# A nanobody against a MarR-type protein from Apilactobacillus ozensis

A glutamine stands out on the helical surface of the target, an HTH marR-type domain-containing protein from *Apilactobacillus ozensis*: both CDR1 and CDR2 of the starting nanobody converge on it.

Target sequence: MNKKGVENLPDVKHLKQALDNLINQDSQQDHEKAWLIEHMDNENARNVINKLSTRDLHVIAEIYQSQPMQVKRLPDKLKLSQPTISRAINKLAGMNVLSRYKATHNGKEIIVNLTSLGNKIAEIHAQLELHINHRLTQALAKYSSEEINQVTEVLQKLSKV

Starting nanobody: QVQLVESGGGLVQPGGSLRLSCAASGSTSRVAIMGWYRQAPGKQRELVAHIGTFGDTDYADSVKGRFTISRDNAKNTVYLQMNSLKPEDTAVYYCNEVRVTGWYSSSGWWPFEVSWGQGTQVTVSS

Structure prediction before any mutation:
């Protein structure tokens, strides 16, 4: 007994090709880091940025908007494990990007603030994200909210495959 | 609230120069992009040039080498020096500001707002 053949949907093929192209932009992180370095005029900050991962930049951004803040809040906000956050905080403290201290009332709470260097890195990173987000919004301006929502639903469905 | 006031437009002969300025007042952000768009009759509004807080610039290909954008952060003012003007540069020139306005989300999105000036006419005609 033959099953009904797999439906060959050219639109699904084209969607997959577009997704593959988007996913295969591995050099995007390198271009973004190069942009940050290019637009920072402090040599020490450039050297620090060169050693930062995308994860480090997201940690810095979260602290920037919420500082002073408890380190224990970061795992939920960033969807990262507590050990992963702890390693990032130790790295960033060692590079003088943030400072930390213990809350006096129980000794288990670690509070973080960005240093002057950390704030500069957060701001230039926010500038890059502003460019990207604005460009994305302009590129999609001709599509209706309903069309954008449909694409969003498709991507969410595909993330579960 | 951000208010944008443009000035410097006018009538000029081909090959001439104009300098546009745009002063931003009101609530501002340490992270912003200011710039100029233009719209000719019957055409879509297009980017001319923009500049971010850190001096990061971008230009439309059609104006590279002829136009220079600059920014005075202390005055929240952006300038567009337009040299070697051509009839094709005739348009209403709009200043805008794109600024960070809210909280970074865990998805990597910074909320932003866009403000527009009312526009200034530039006419290049012999």
């Amino acid at each position: 007994m033959n099953k009904k053949g797999v439906e060959n949907l050219p639109d699904v093929k084209h969607l997959k090709q577009a997704l593959d192209n988007l996913i295969n932009q591995d050099s995007q992180q390198d271009h973004e880091k190069a942009w940050l370095i290019e637009h920072m005029d402090n040599e020490n900050a450039r050297n620090v940025i060169n050693k930062l991962s995308t994860r480090d930049l997201h940690v810095i951004a979260e602290i920037y908007q919420s500082q002073p803040m408890q380190v224990k809040r970061l795992p939920d906000k960033l969807k990262l494990s507590q050990p992963t956050i702890s390693r990032a905080i130790n790295k960033l403290a060692g590079m003088n990007v943030l400072s930390r201290y213990k809350a006096t009332h129980n000794g288990k709470e670690i509070i973080v603030n960005l240093t002057s260097l950390g704030n500069k890195i957060a701001e230039i990173h926010a500038q890059l994200e502003l460019h990207i987000n604005h460009r994305l919004t302009q590129a999609l301006a001709k599509y209706s909210s309903e069309e954008i929502n449909q694409v969003t639903e498709v991507l969410q469905k595909l993330s579960k495959v | 609230q951000v208010q944008l006031v443009e000035s410097g437009g006018g009538l000029v002969q081909p090959g001439g120069s104009l300098r546009l300025s745009c002063a931003a007042s009101g609530s501002t952000s340490r992270v912003a992009i200011m710039g100029w768009y233009r719209q000719a009759p019957g055409k879509q509004r297009e980017l001319v040039a923009h500049i971010g807080t850190f001096g990061d610039t971008d230009y439309a290909d059609s104006v590279k080498g002829r136009f220079t954008i600059s920014r005075d952060n202390a005055k929240n003012t952006v300038y567009l020096q337009m040299n070697s003007l051509k009839p094709e540069d005739t348009a209403v020139y709009y200043c805008n500001e794109v600024r960070v306005t809210g909280w970074y989300s865990s998805s990597g999105w910074w909320p932003f707002e866009v403000s527009w000036g009312q526009g200034t006419q530039v006419t290049v005609s012999s």

That glutamine is Q127. The binder's long CDR3 covers an adjoining surface that includes target L130, N133 and Q65. Residues are numbered sequentially along each chain, not by an antibody scheme. Every structure, and every gain or loss in binding, is a computational estimate rather than a measurement. Each step edits the current lead, the best design so far, and is compared with it.

## Step 1: W109→S

Binder W109, in CDR3, rests against target N133. With W109→S, the modelled complex seems far more loosely bound, and the edit is dropped. No reliable pose emerges, but serine is probably too small to replace the broad indole surface.

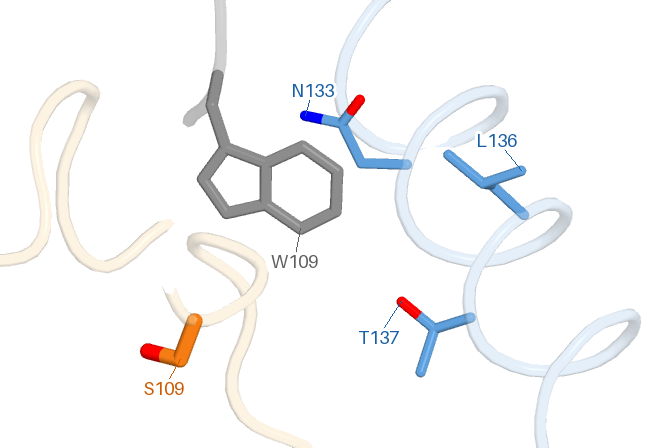
W109→S is overlaid on the earlier pose near target N133, L136 and T137, with the old side chain gray, the new one orange and target residues blue. Throughout, dashed lines are the polar contacts of just the one model drawn; the description keeps to bonds found in a majority of the models.

## Step 2: F112→V

Also in CDR3, F112 lies across target L130, N133, H134 and T137. Following F112→V, predicted binding is greatly reduced, so phenylalanine stays. The variant cannot be placed with confidence. A short, branched side chain presumably cannot span successive helical turns as the ring does.

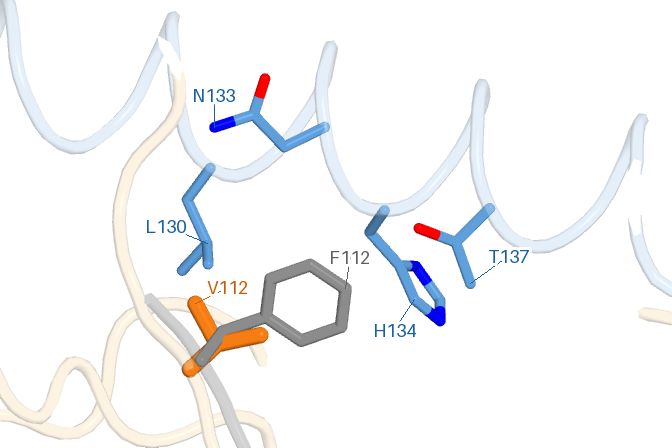
F112→V is overlaid on the earlier pose beside target L130, N133, H134 and T137.

## Step 3: G52→L

G52, in CDR2, only grazes target Q127. The G52→L variant gains predicted affinity and becomes the current lead. Leucine settles against target W35, Q127 and H131, while binder D56 shifts its hydrogen bond from target H131 to H39. The likely benefit is that a nonpolar side chain fills space that glycine leaves empty.

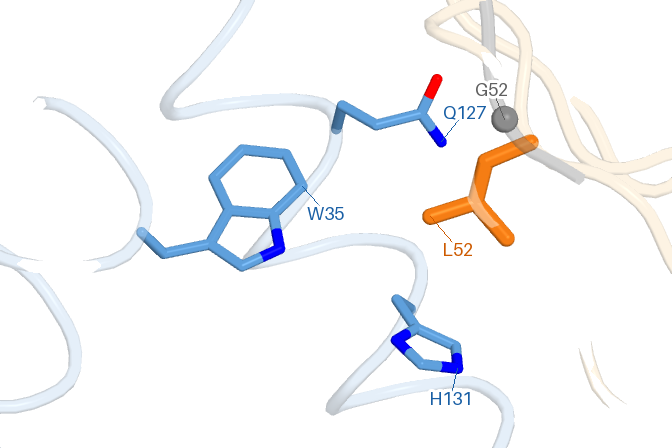
G52→L is shown with target W35, Q127 and H131.

## Step 4: V31→F

V31, in CDR1, nestles among target E123, A126 and Q127. With V31→F, the computed complex seems much more loosely bound, and valine is kept. There is no dependable pose to inspect, though the ring may be too large for a position so close to the helix.

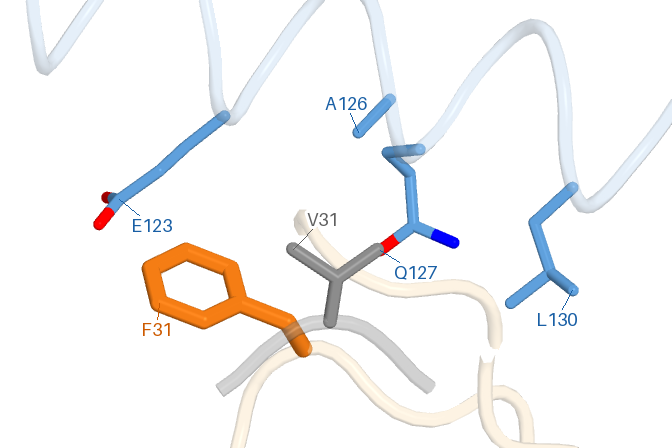
V31→F is overlaid on the earlier pose near target E123, A126, Q127 and L130.

## Step 5: T53→W + F54→T

In CDR2, T53 makes a backbone hydrogen bond to target Q127, and F54 covers target E123, I124 and Q127. Following T53→W + F54→T, predicted binding falls sharply, and both edits are discarded. The binding geometry becomes uncertain. Added bulk at 53, lost aromatic packing at 54, or both could be responsible.

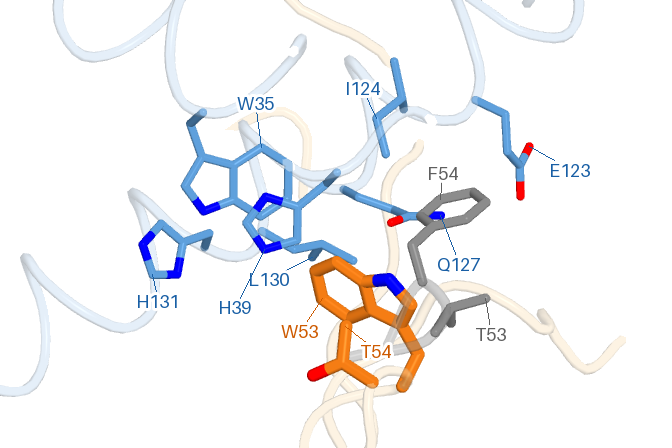
T53→W + F54→T is shown with target residues including W35, E123, I124 and Q127.

## Step 6: D56→M

D56, in CDR2, hydrogen-bonds to target H39. The D56→M variant loses predicted affinity and is set aside. Methionine lies against target W35 and H39 without that bond. Although some packing is gained nearby, binder A32 loses its backbone bond to target Q127, and binder L52 leaves target H131. The longer side chain may unsettle its neighbours.

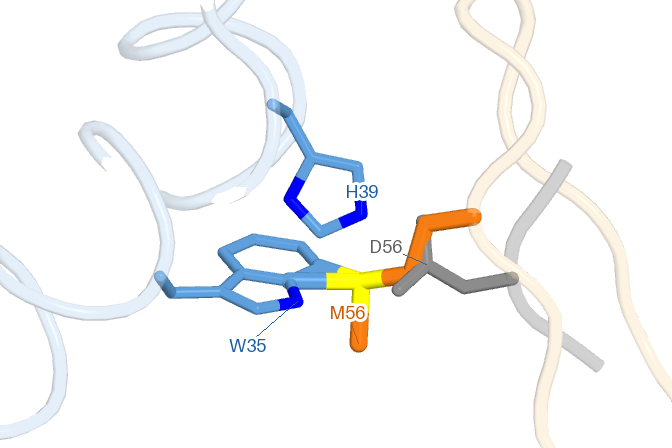
D56→M is shown beside target W35 and H39.

## Step 7: F112→I

Isoleucine replaces the binder ring that spans target L130, N133, H134 and T137. With F112→I, the modelled complex seems far more loosely bound, so the current lead stands. Isoleucine merely brushes L130, and binder I33 and V98 lose their packing on target H131 and H134, respectively. New backbone bonds elsewhere in CDR3 apparently cannot compensate. As with valine, hydrophobicity without the ring's reach seems insufficient.

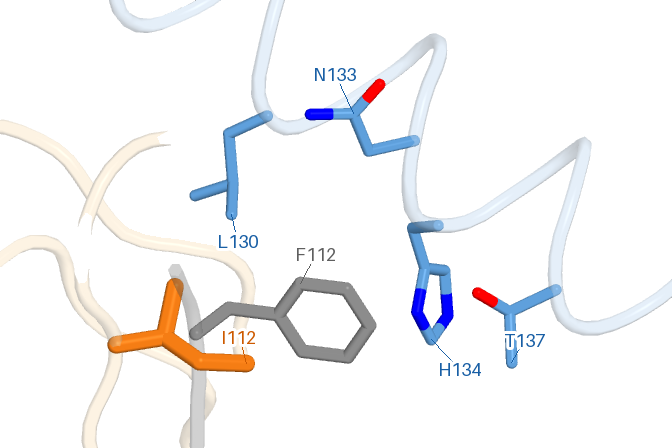
F112→I is shown with target L130, N133, H134 and T137.

## Step 8: F54→H + D56→Y

Binder F54 touches target E123, I124 and Q127, while binder D56 bonds to target H39. Following F54→H + D56→Y, computed binding is reduced, and neither edit is kept. Histidine retains I124 and Q127 but loses E123, and tyrosine leans on target W35 and H39 without the hydrogen bond. That trade resembles the methionine case, although either edit could account for the loss.

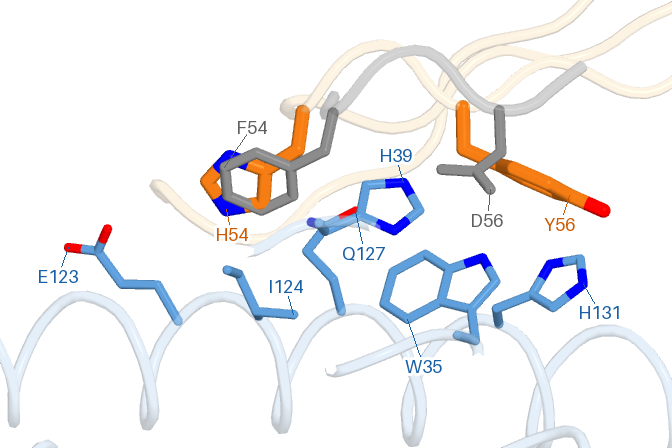
F54→H + D56→Y is shown with target W35, H39, E123, I124, Q127 and H131.

## Step 9: V31→K

Lysine replaces the CDR1 valine that sits against target E123, A126 and Q127. The V31→K variant suffers a large loss of predicted affinity and is dropped. No trustworthy pose results. Lysine could in principle pair with E123, but this outcome and that of phenylalanine suggest room for only a compact side chain.

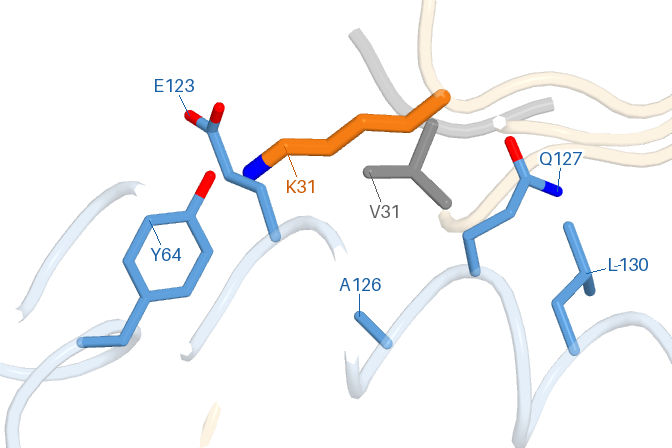
V31→K is overlaid on the earlier pose near target Y64, E123, A126, Q127 and L130.

## Step 10: D58→E + W110→Y

Binder D58, in CDR2, has no lasting contact with the target. W110, in CDR3, rests on target A126 and E129 and makes a backbone hydrogen bond to N133. With D58→E + W110→Y, the modelled complex seems more tightly bound, and both edits enter the current lead.

Glutamate, one methylene longer than aspartate, forms a salt bridge with target R135. Tyrosine keeps the packing on A126 and E129, and both touches and hydrogen-bonds to target H125. Binder S105 also gains a hydrogen bond to target E62. Better polar pairing probably explains the gain, but the contributions of the two edits cannot be separated.

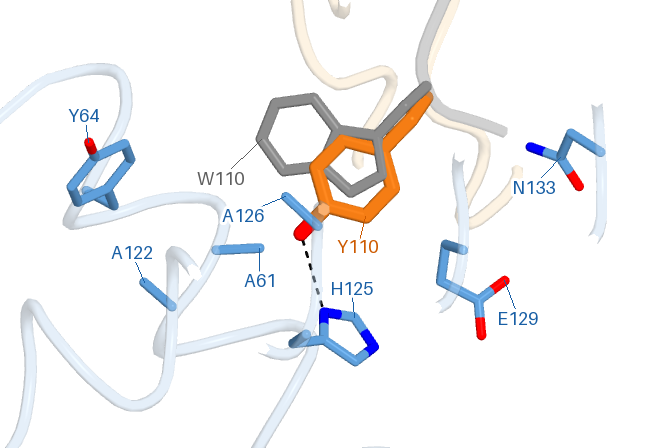
W110→Y is shown with target residues including H125, A126, E129 and N133.

## Step 11: A32→L

A32, in CDR1, makes a backbone hydrogen bond to target Q127. Following A32→L, predicted binding is greatly reduced, and the edit is discarded. The variant has no well-defined placement. Leucine's bulk may displace the backbone that meets the glutamine.

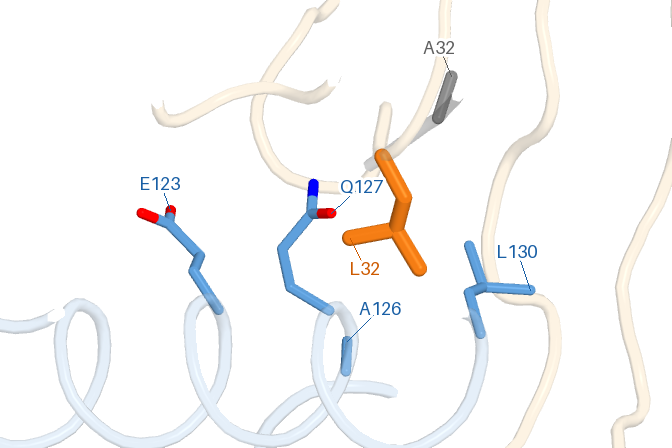
A32→L is overlaid on the earlier pose near target E123, A126, Q127 and L130.

## Step 12: W103→T

W103, in CDR3, now spreads over target H58, A61, E62 and H125, with a backbone hydrogen bond to Q65. The W103→T variant loses computed affinity, so tryptophan stays. Threonine scarcely reaches Q65, and the bonds from binder S105 to target E62 and from binder Y110 to target H125 disappear. The indole probably both covers the target and braces the loop.

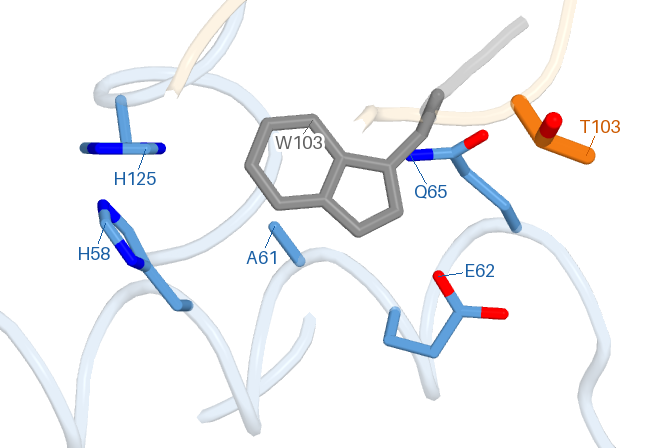
W103→T is shown with target H58, A61, E62, Q65 and H125.

## Step 13: F112→N

A small polar amide replaces the binder ring lying over target L130, N133, H134 and T137. With F112→N, the predicted complex seems more loosely bound, and the current lead is unchanged. Asparagine keeps only L130, binder W103 shifts its contacts, and binder S105 loses its bond to target E62. Like valine and isoleucine, asparagine appears to cover too little of the helix.

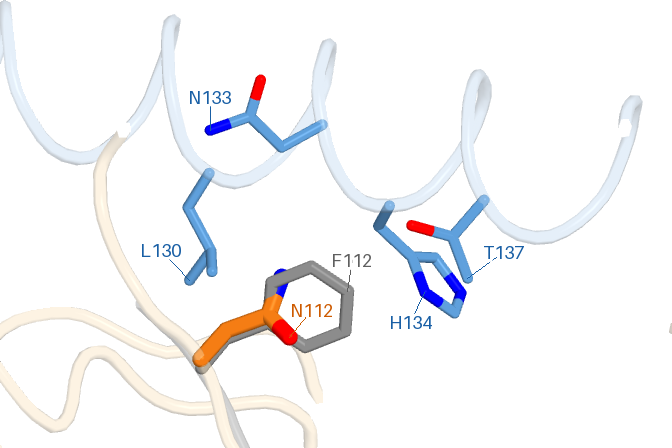
F112→N is shown with target L130, N133, H134 and T137.

## Step 14: D56→S + G102→A

Binder D56 now touches target W35 as well as bonding to H39, while G102, in CDR3, skims target Q65. Following D56→S + G102→A, modelled binding is reduced, and both edits are dropped. Serine keeps the H39 bond but loses W35, and alanine still hardly meets Q65. The cost could lie in losing aspartate's charge and packing, or in losing glycine's flexibility beside binder W103, whose contacts shift.

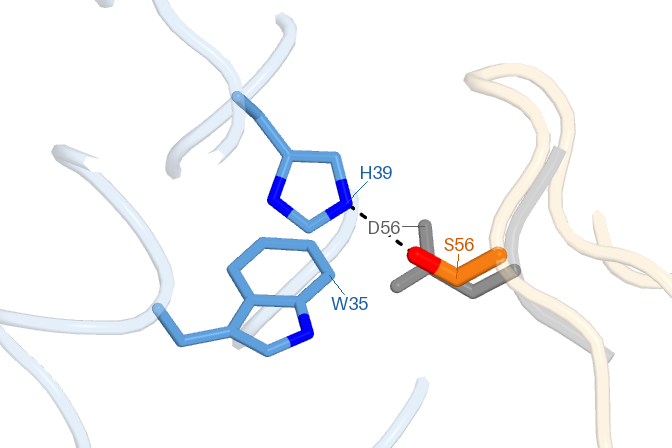
D56→S is shown beside target W35 and H39.

## Step 15: A32→T

Threonine replaces the CDR1 alanine that has a backbone bond to target Q127. The A32→T variant gains predicted affinity and becomes the current lead. The bond persists and nothing new appears, so the contacts do not explain the gain. Threonine, being smaller than leucine, may fit without disturbing the loop.

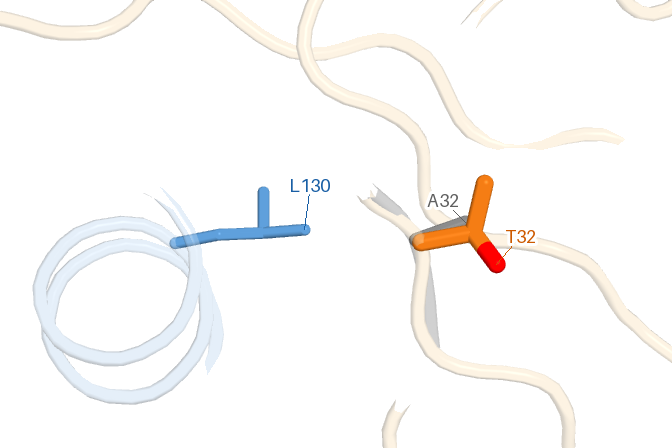
A32→T is shown near target L130.

## The resulting design

The best design carries A32→T + G52→L + D58→E + W110→Y. It is predicted to bind far better than the starting nanobody, with a confidently modelled interface.

Final nanobody: QVQLVESGGGLVQPGGSLRLSCAASGSTSRVTIMGWYRQAPGKQRELVAHILTFGDTEYADSVKGRFTISRDNAKNTVYLQMNSLKPEDTAVYYCNEVRVTGWYSSSGWYPFEVSWGQGTQVTVSS

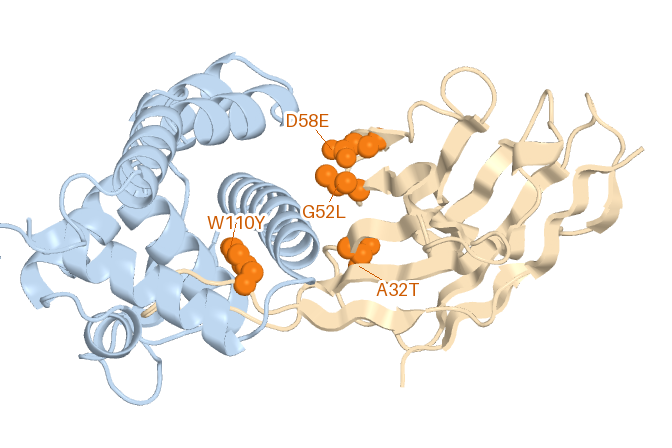
The whole final complex is shown with the target pale blue, the binder pale orange and the side chains that differ from the start as orange spheres.

## What this target wants from a binder

Around target Q127, the predictions favor carefully matched sizes: compact valine at binder position 31, threonine at 32, and leucine at 52 to reach target W35 and H131. The backbone bonds from binder positions 32 and 53 to the glutamine remain in the best design, as does the ring of binder F54.

In CDR3, they favor broad aromatic side chains: W103 against target H58, A61 and E62, W109 on target N133, and F112 across the helix from target L130 to T137. The favored polar pairings are binder D56 with target H39 and, tested only together, binder E58 with target R135 and binder Y110 with target H125.

The predictions argue against long or bulky residues at binder positions 31 and 32, against exchanging the CDR3 rings at 103, 109 and 112 for smaller nonaromatic side chains, and against giving up aspartate's hydrogen bond at 56 for extra packing.